The target is a PPPDE domain-containing protein from the fungal family Orbiliaceae. Its site combines largely acidic helices with loops bearing aromatic side chains.

Target sequence: MKYNYLYIAVYAPQEGNFYHWALSFETETGIYNFEVIGQSPNYDYYKHISRTPPEGNHAGFIKKYLVAEIDRRDVKDVIRFFEDEAELRKDILEWNCQDFCLESLEELKDRELISGEDEYYEEGVEEAKEYYGPA

Starting nanobody: EVQLVESGGGLVQAGGSLRLSCAASGFTFRISIMDWYRQAPGKQRVVVASIYPSGGTIYSNSVKGRFTISRDNAKNTVYLQMNSLKPEDTAVYYCAAKVYGRRPGPTYYWGQGTQVTVSS

Folding the sequences together gives this model.
């Protein structure tokens, strides 16, 4: 039985100069993309969830990088976390879409919803490091 | 164990230059955000420069154009080149790392600081 996988999907900058990141969750029943839209703490951020393939979610798709493995039994809890509980850090200077992705991954690990070792996180971010930060 | 060890501070006349170094160990340096902060006497610690794994940099307005942050991933070292120093740059300078993947949420690590004093 194949485990469900979570990726960082990377896009060209959308409004500011940071590359845009979204978490793309490939499940047995389809794709979920979890992200925040907006820029810098001085503007409104909003949480966004879509079901399109990540390659078509935003213009300027670059690549996706595997960062987590999800046990089949935990898939619904991961989706519920993003729907109901994932927080926007509007009160933090320099908080952005990349912080959302990384903080959400850390929260999922704290909740024991990510299986396996931290190697996917480090390997995925290492592969994506060219796009980790501003362009 | 995470360690950040700053060096290169000292006394310098206004208009002069210093180069700070920060040697890092105990975490995966090349995927971490590295910052320089400074704290003047009686004031809050504030960020002056950040460098991301992409190589991208952000500077506070007070140092932009005068300071340059850089990193050497082969040596696990971050640098701060400080040019055109002013008396108001006098502070303890701290190296900091923002590291994901160690525990829930990011963890900030701090060095012990190095004193920079700029005389007029």
């Amino acid at each position: 039985m194949k485990y469900n996988y979570l990726y960082i999907a990377v896009y060209a900058p959308q409004e500011g100069n940071f590359y845009h990141w979204a978490l793309s969750f490939e499940t047995e029943t389809g794709i979920y993309n979890f992200e925040v839209i907006g820029q810098s703490p001085n503007y409104d951020y909003y949480k966004h969830i879509s079901r399109t393939p990540p390659e078509g979610n935003h213009a300027g798709f670059i690549k996706k990088y595997l960062v987590a493995e999800i046990d089949r039994r935990d898939v619904k809890d991961v989706i519920r976390f993003f729907e109901d509980e994932a927080e926007l850090r509007k009160d933090i200077l320099e908080w952005n879409c990349q912080d959302f992705c990384l903080e959400s991954l850390e929260e999922l690990k704290d909740r024991e919803l990510i299986s396996g070792e931290d190697e996917y996180y480090e390997e995925g971010v290492e592969e994506a490091k060219e796009y980790y930060g501003p362009a | 164990e995470v360690q950040l060890v700053e060096s290169g501070g000292g006394l310098v006349q206004a208009g002069g230059s210093l180069r700070l170094s920060c040697a890092a160990s105990g975490f995966t340096f090349r995927i971490s955000i590295m910052d320089w902060y400074r704290q003047a006497p009686g004031k809050q610690r504030v960020v002056v420069a950040s460098i991301y794994p992409s190589g991208g940099t952000i500077y506070s307005n007070s140092v932009k154009g005068r300071f340059t942050i850089s990193r050497d991933n082969a040596k696990n070292t971050v640098y701060l080149q400080m040019n055109s120093l002013k008396p108001e740059d006098t502070a303890v300078y701290y190296c900091a790392a923002k590291v994901y993947g160690r525990r829930p949420g990011p963890t900030y690590y701090w060095g012990q600081g190095t004193q920079v004093t700029v005389s007029s």

Numbering is sequential along each chain, not an antibody scheme. All structures and outcomes here are computed predictions, unverified by measurement. Each variant mutates the running best, initially the starting nanobody, and only improvements carry forward.

## Variant 1

Note on Tyr52→Gly + Pro53→Ala: predicted binding goes down sharply. In the starting CDR2, Tyr52 lies against target Phe18, Tyr132, Gly133 and Pro134, while Pro53 also meets target Tyr132. The variant has no reliable pose, but removing both rings probably costs packing surface and loop rigidity.

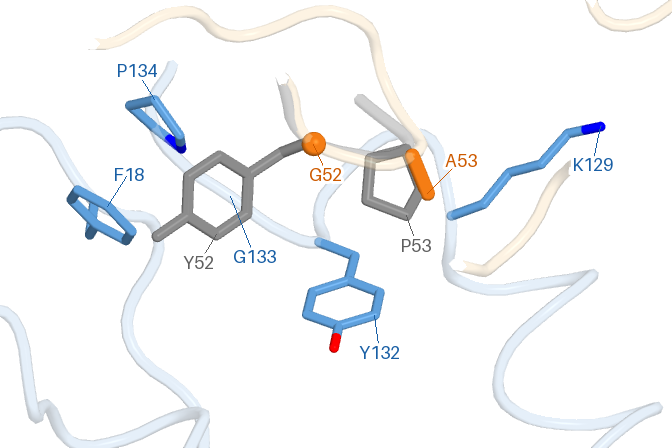
Tyr52→Gly + Pro53→Ala overlaid on the earlier pose near target Phe18 and Tyr132, with old side chains gray, new ones orange and target residues blue. Dashes in these pictures mark polar contacts in a single prediction; only those that persist from model to model count as bonds in the text.

## Variant 2

The modelled grip of the Tyr100→Phe + Arg103→Ser variant loosens greatly. CDR3's Tyr100 originally hydrogen-bonds to target Asp99 and rests against target Leu102, Glu103 and Tyr121, while Arg103 grazes target Glu106. The new placement is uncertain, though losing a hydroxyl and a positive charge plausibly hurts on this acidic surface.

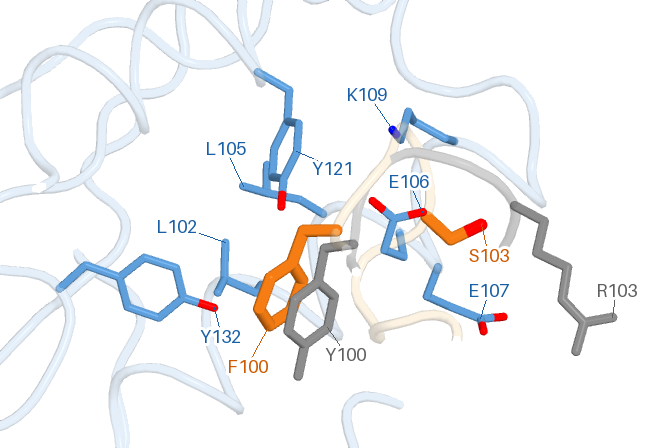
Tyr100→Phe + Arg103→Ser overlaid on the earlier pose near target Leu102, Glu106 and Tyr121.

## Variant 3

Swapping in Ile31→Thr + Arg102→Lys is expected to leave an about equally good binder. CDR1 position 31 trades target Glu122, Val125 and Glu126 for Lys129, and position 102 loses a marginal contact with target Glu106. Binder Thr28 and Ser54 each lose a hydrogen bond, while Ser54 gains packing against target Gly133. The lost contacts seem dispensable or compensated, and the starting design stays.

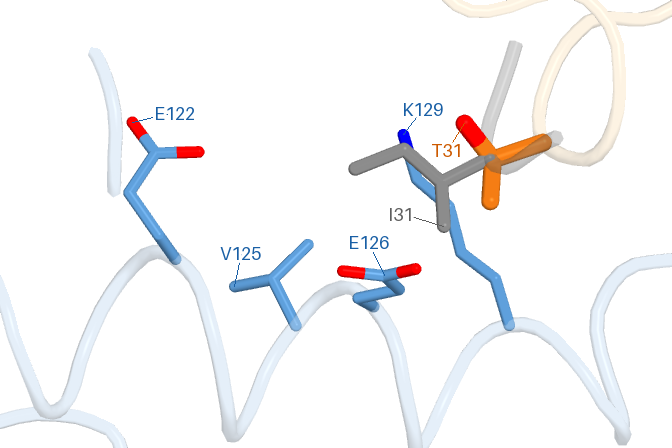
Ile31→Thr beside target Glu122, Val125, Glu126 and Lys129.

## Variant 4

In terms of predicted binding, Lys98→His + Arg103→Tyr + Pro104→Arg is a step backward. Beforehand, these CDR3 residues respectively form a salt bridge with target Asp99, skim target Glu106 and lean on target Asp110. Mostly neutral histidine would replace that bridge poorly, but three mutations and no dependable pose leave the cause open.

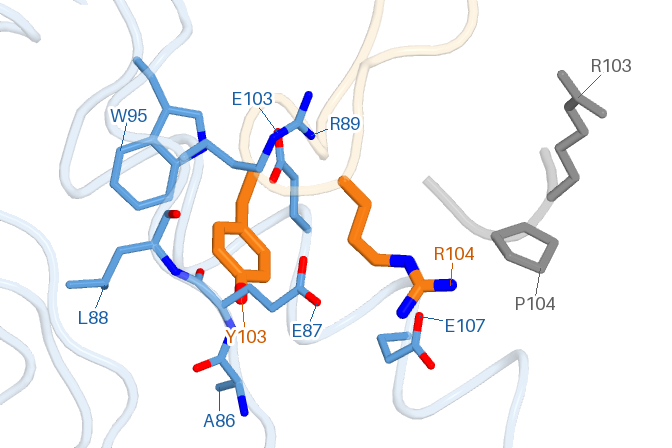
Arg103→Tyr + Pro104→Arg overlaid on the earlier pose near target Arg89, Trp95, Glu103 and Glu107.

## Variant 5

In the model, Arg102→Thr + Pro106→Leu appears to compromise binding. Binder Arg102 only brushes target Glu106, whereas binder Pro106 sits against target Glu103. The variant cannot be placed confidently; a floppier, less positive CDR3 is one possible explanation.

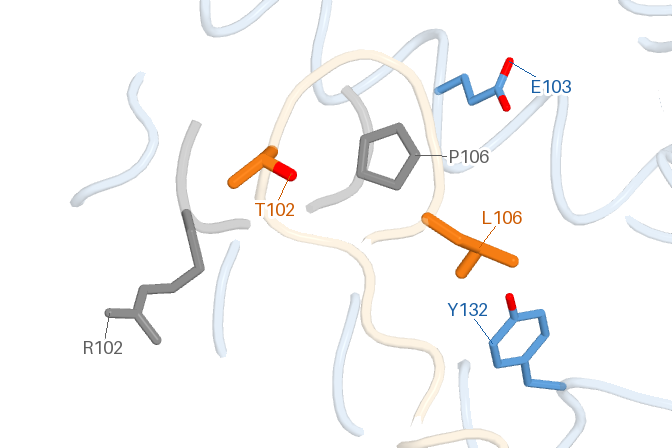
Arg102→Thr + Pro106→Leu with target Glu103 and Tyr132.

## Variant 6

Note on Pro53→Leu + Ser54→Thr: computed binding falls steeply. Next to Pro53, binder Ser54 touches target Glu130 and hydrogen-bonds to the target backbone at Lys129, Tyr132 and Pro134. No trustworthy pose emerges, but replacing proline and adding a branched neighbor may distort this closely fitted turn.

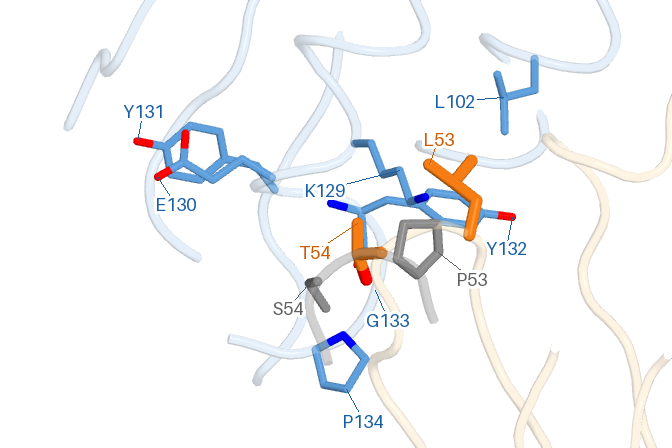
Pro53→Leu + Ser54→Thr beside the target stretch from Lys129 to Pro134.

## Variant 7

The predicted grip of the Ser54→Asp + Gly56→Met variant loosens drastically. Aspartate would put a negative charge near target Glu130 and cannot donate serine's side-chain hydrogen bond. Methionine adds bulk where Gly56 just reaches target Pro134. Either could hurt, though the new contacts are unresolved.

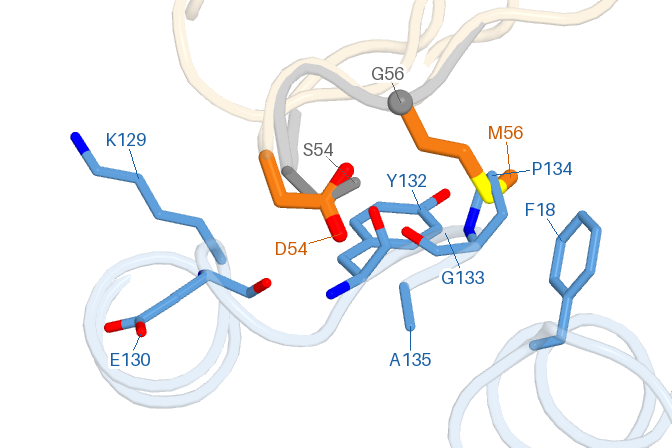
Ser54→Asp + Gly56→Met overlaid on the earlier pose near target Glu130, Tyr132 and Pro134.

## Variant 8

Swapping in Ser32→Asp + Ile33→Val + Ser54→Asn is predicted to give a stronger binder, which becomes the running best. Where Ser32 has no steady partner, Asp32 forms a salt bridge with target Lys129, a positive residue among acidic neighbors. Val33 keeps the contact with target Tyr132. Asn54 meets target Gly133 and retains just one of serine's hydrogen bonds, to the backbone of target Pro134.

Elsewhere, framework Tyr37 gains a hydrogen bond to target Glu94, and framework Val47 meets target Leu93. Binder Thr28 loses its bond to target Glu122, and binder Arg30 stops pressing on target Glu126 but escapes the like charge of target Lys129. The new bridge is an appealing explanation, although no mutation is isolated.

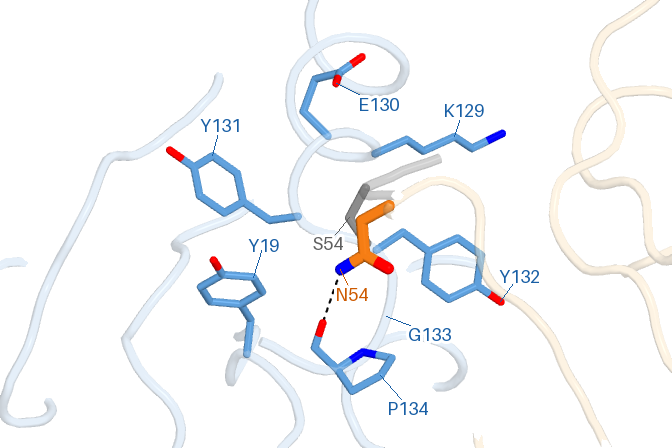
Ser54→Asn beside target Tyr132, Gly133 and Pro134.

## Variant 9

In terms of modelled binding, Asp35→Asn + Tyr100→Trp improves on the running best, and both carry forward. Asn35 makes no steady contact but removes a negative charge near target Glu94. Trp100 keeps tyrosine's packing against target Leu102, Glu103 and Tyr132, adds Asp99 and Glu106, and moves the hydrogen bond from Asp99 to Tyr132. Less repulsion and a broader ring may both help, even as binder Pro53 loses contact with target Tyr132.

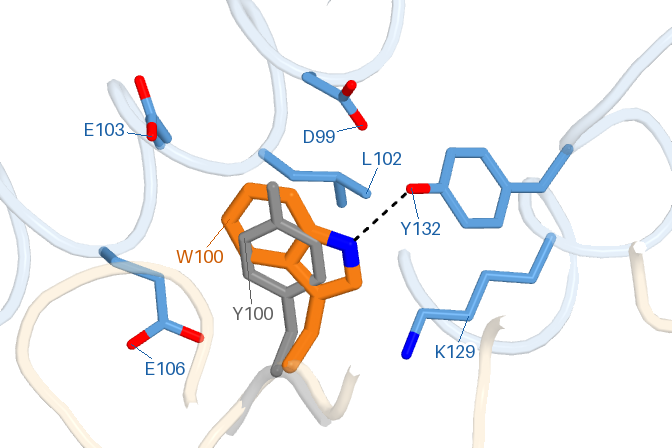
Tyr100→Trp among target Asp99, Leu102, Glu103, Glu106 and Tyr132.

## Variant 10

By prediction, Tyr52→Leu + Gly101→Asn + Arg103→Tyr appears to compromise binding severely, and no reliable pose results. Leucine probably cannot reproduce Tyr52's flat fit against target Phe18 and Tyr132 through Pro134. Gly101's backbone hydrogen bond to target Glu106 may also depend on glycine's flexibility, while Arg103 has only a glancing contact there to lose.

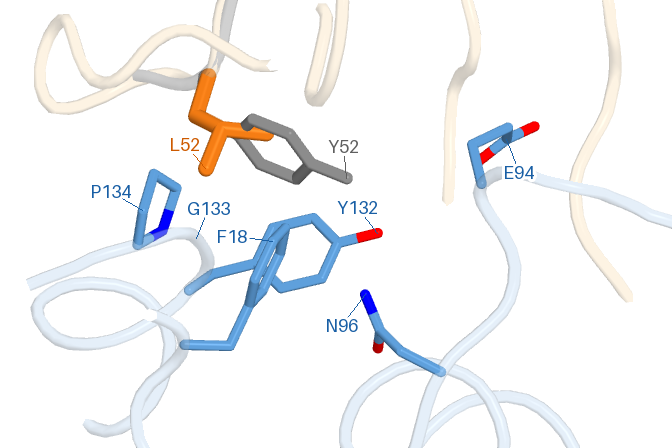
Tyr52→Leu overlaid on the earlier pose near target Phe18, Tyr132 and Pro134.

## Variant 11

Note on Asn54→Ser + Trp100→Phe: expected binding goes down. Ser54 lacks asparagine's hydrogen bond to target Pro134 and merely grazes that loop. Phe100 still meets target Leu102, Glu103 and Glu106 but loses Asp99 and Tyr132, consistent with a smaller ring that has no hydrogen-bond donor.

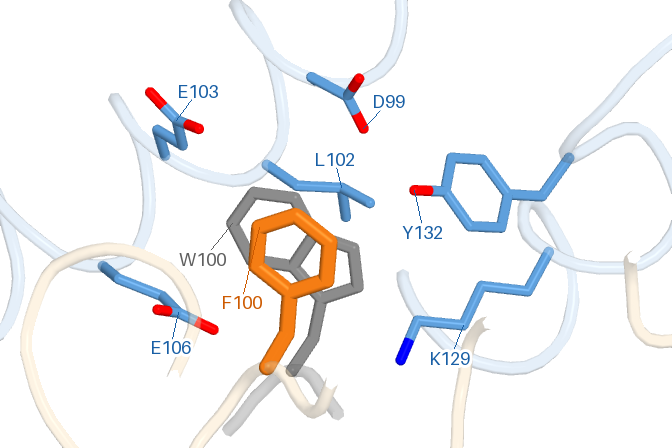
Trp100→Phe among target Asp99, Leu102, Glu106 and Tyr132.

## Variant 12

The computed grip of the Ile58→Asp + Val99→Ile variant tightens, making it the running best. Binder position 58 touches target Phe18 before and after, and binder position 99 has no steady target contact in either form. Binder Pro53 regains target Tyr132, perhaps through a subtle loop shift, but the contacts do not really explain the gain.

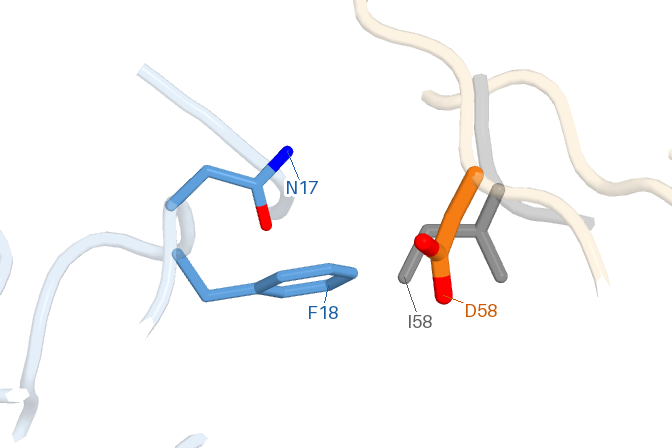
Ile58→Asp beside target Asn17 and Phe18.

## Variant 13

Swapping in Asn54→Ser + Asp58→Ile is predicted to leave a far weaker binder. Position 54 again loses its hydrogen bond to target Pro134, while Ile58 still meets target Phe18. Binder Pro53 also parts from target Tyr132, and binder Lys98 loses a salt bridge with target Glu94, suggesting that these reversions act beyond CDR2.

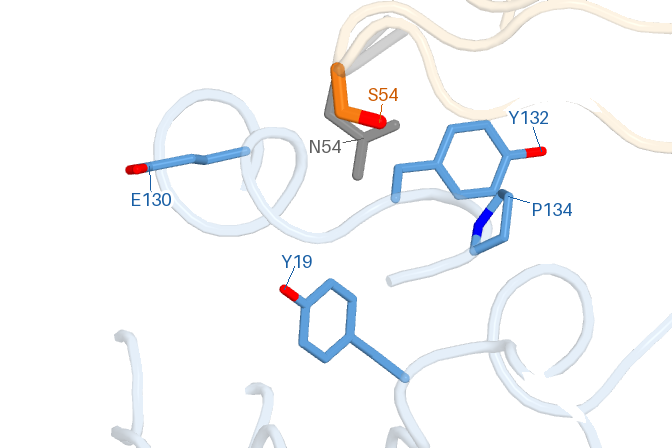
Asn54→Ser near target Glu130, Tyr132 and Pro134.

## Variant 14

In terms of predicted binding, Asn35→Asp + Trp100→Tyr is a step back from the running best. Asp35 again places a like charge beside target Glu94. Tyr100 keeps tryptophan's packing partners but hydrogen-bonds to target Asp99 instead of Tyr132, and binder Pro106 gains contact with target Glu103. This reversal supports variant 9 without separating its two mutations.

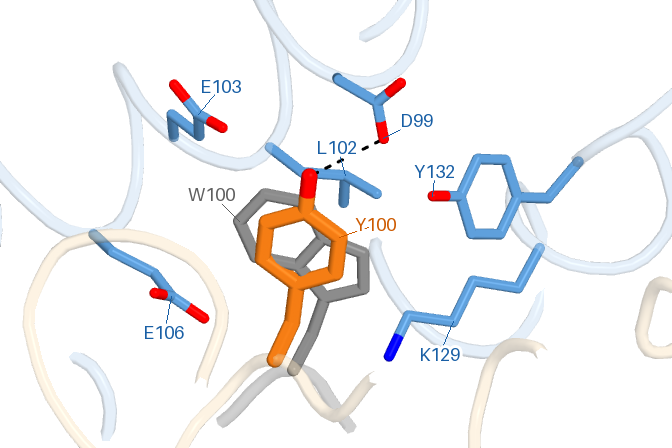
Trp100→Tyr among target Asp99, Leu102, Glu103 and Tyr132.

## Variant 15

As modelled, Asp58→Thr + Pro104→Lys appears to weaken binding. Thr58 keeps the contact with target Phe18, and Lys104 keeps target Asp110 while adding a salt bridge to target Glu107. These contacts do not account for the decline; losing proline's rigidity or aspartate's charge might outweigh the new bridge.

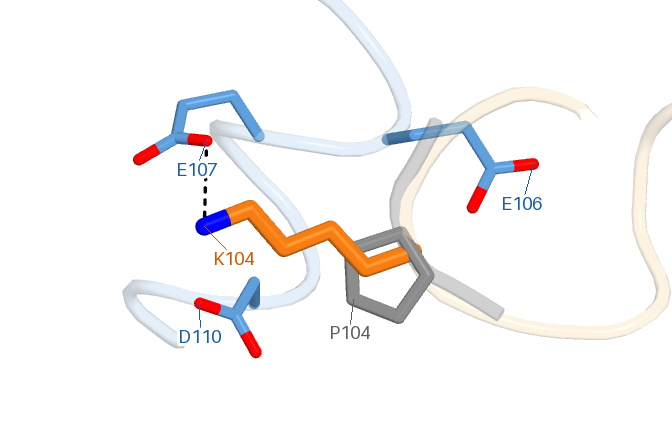
Pro104→Lys beside target Glu106, Glu107 and Asp110.

## The overall best

Variant 12 is the overall best, carrying Ser32→Asp + Ile33→Val + Asp35→Asn + Ser54→Asn + Ile58→Asp + Val99→Ile + Tyr100→Trp. It is predicted to bind far better than the start, with moderate confidence in its interface.

Final sequence: EVQLVESGGGLVQAGGSLRLSCAASGFTFRIDVMNWYRQAPGKQRVVVASIYPNGGTDYSNSVKGRFTISRDNAKNTVYLQMNSLKPEDTAVYYCAAKIWGRRPGPTYYWGQGTQVTVSS

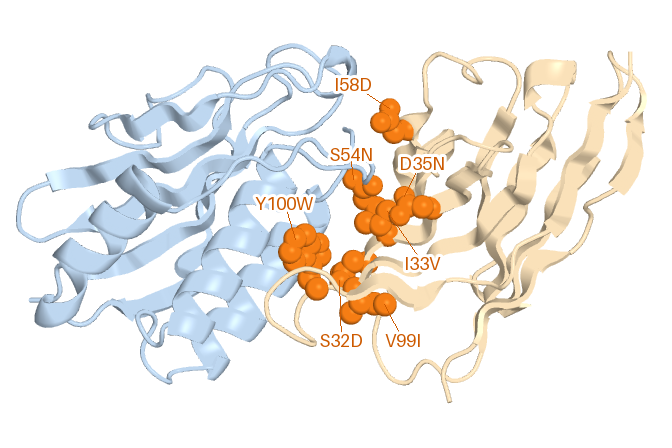
The final complex, with the target pale blue, the binder pale orange and side chains that differ from the start as orange spheres.

## What this target wants

The predictions favor two aromatic anchors on the binder: Tyr52 against target Phe18 and the Tyr132 loop, and Trp100 spanning the target's Asp99 to Glu106 helix and Tyr132. Binder Val33 and Pro53 add compact nonpolar packing on that same tyrosine, while Asn54 offers a neutral hydrogen bond to the target backbone.

Charge appears to work locally. The favored design pairs binder Asp32 with target Lys129, binder Arg30 with target Glu126, and binder Lys98 with target Glu94 and Asp99. It keeps binder position 35 neutral and includes Asp58 and Ile99, whose roles are unclear.

Because the mutations come in groups, individual preferences remain inferences. Still, the predictions argue against removing the binder's ring at 52, using phenylalanine at 100, placing acids at 35 or 54, or replacing Gly101 and the prolines at 53, 104 and 106.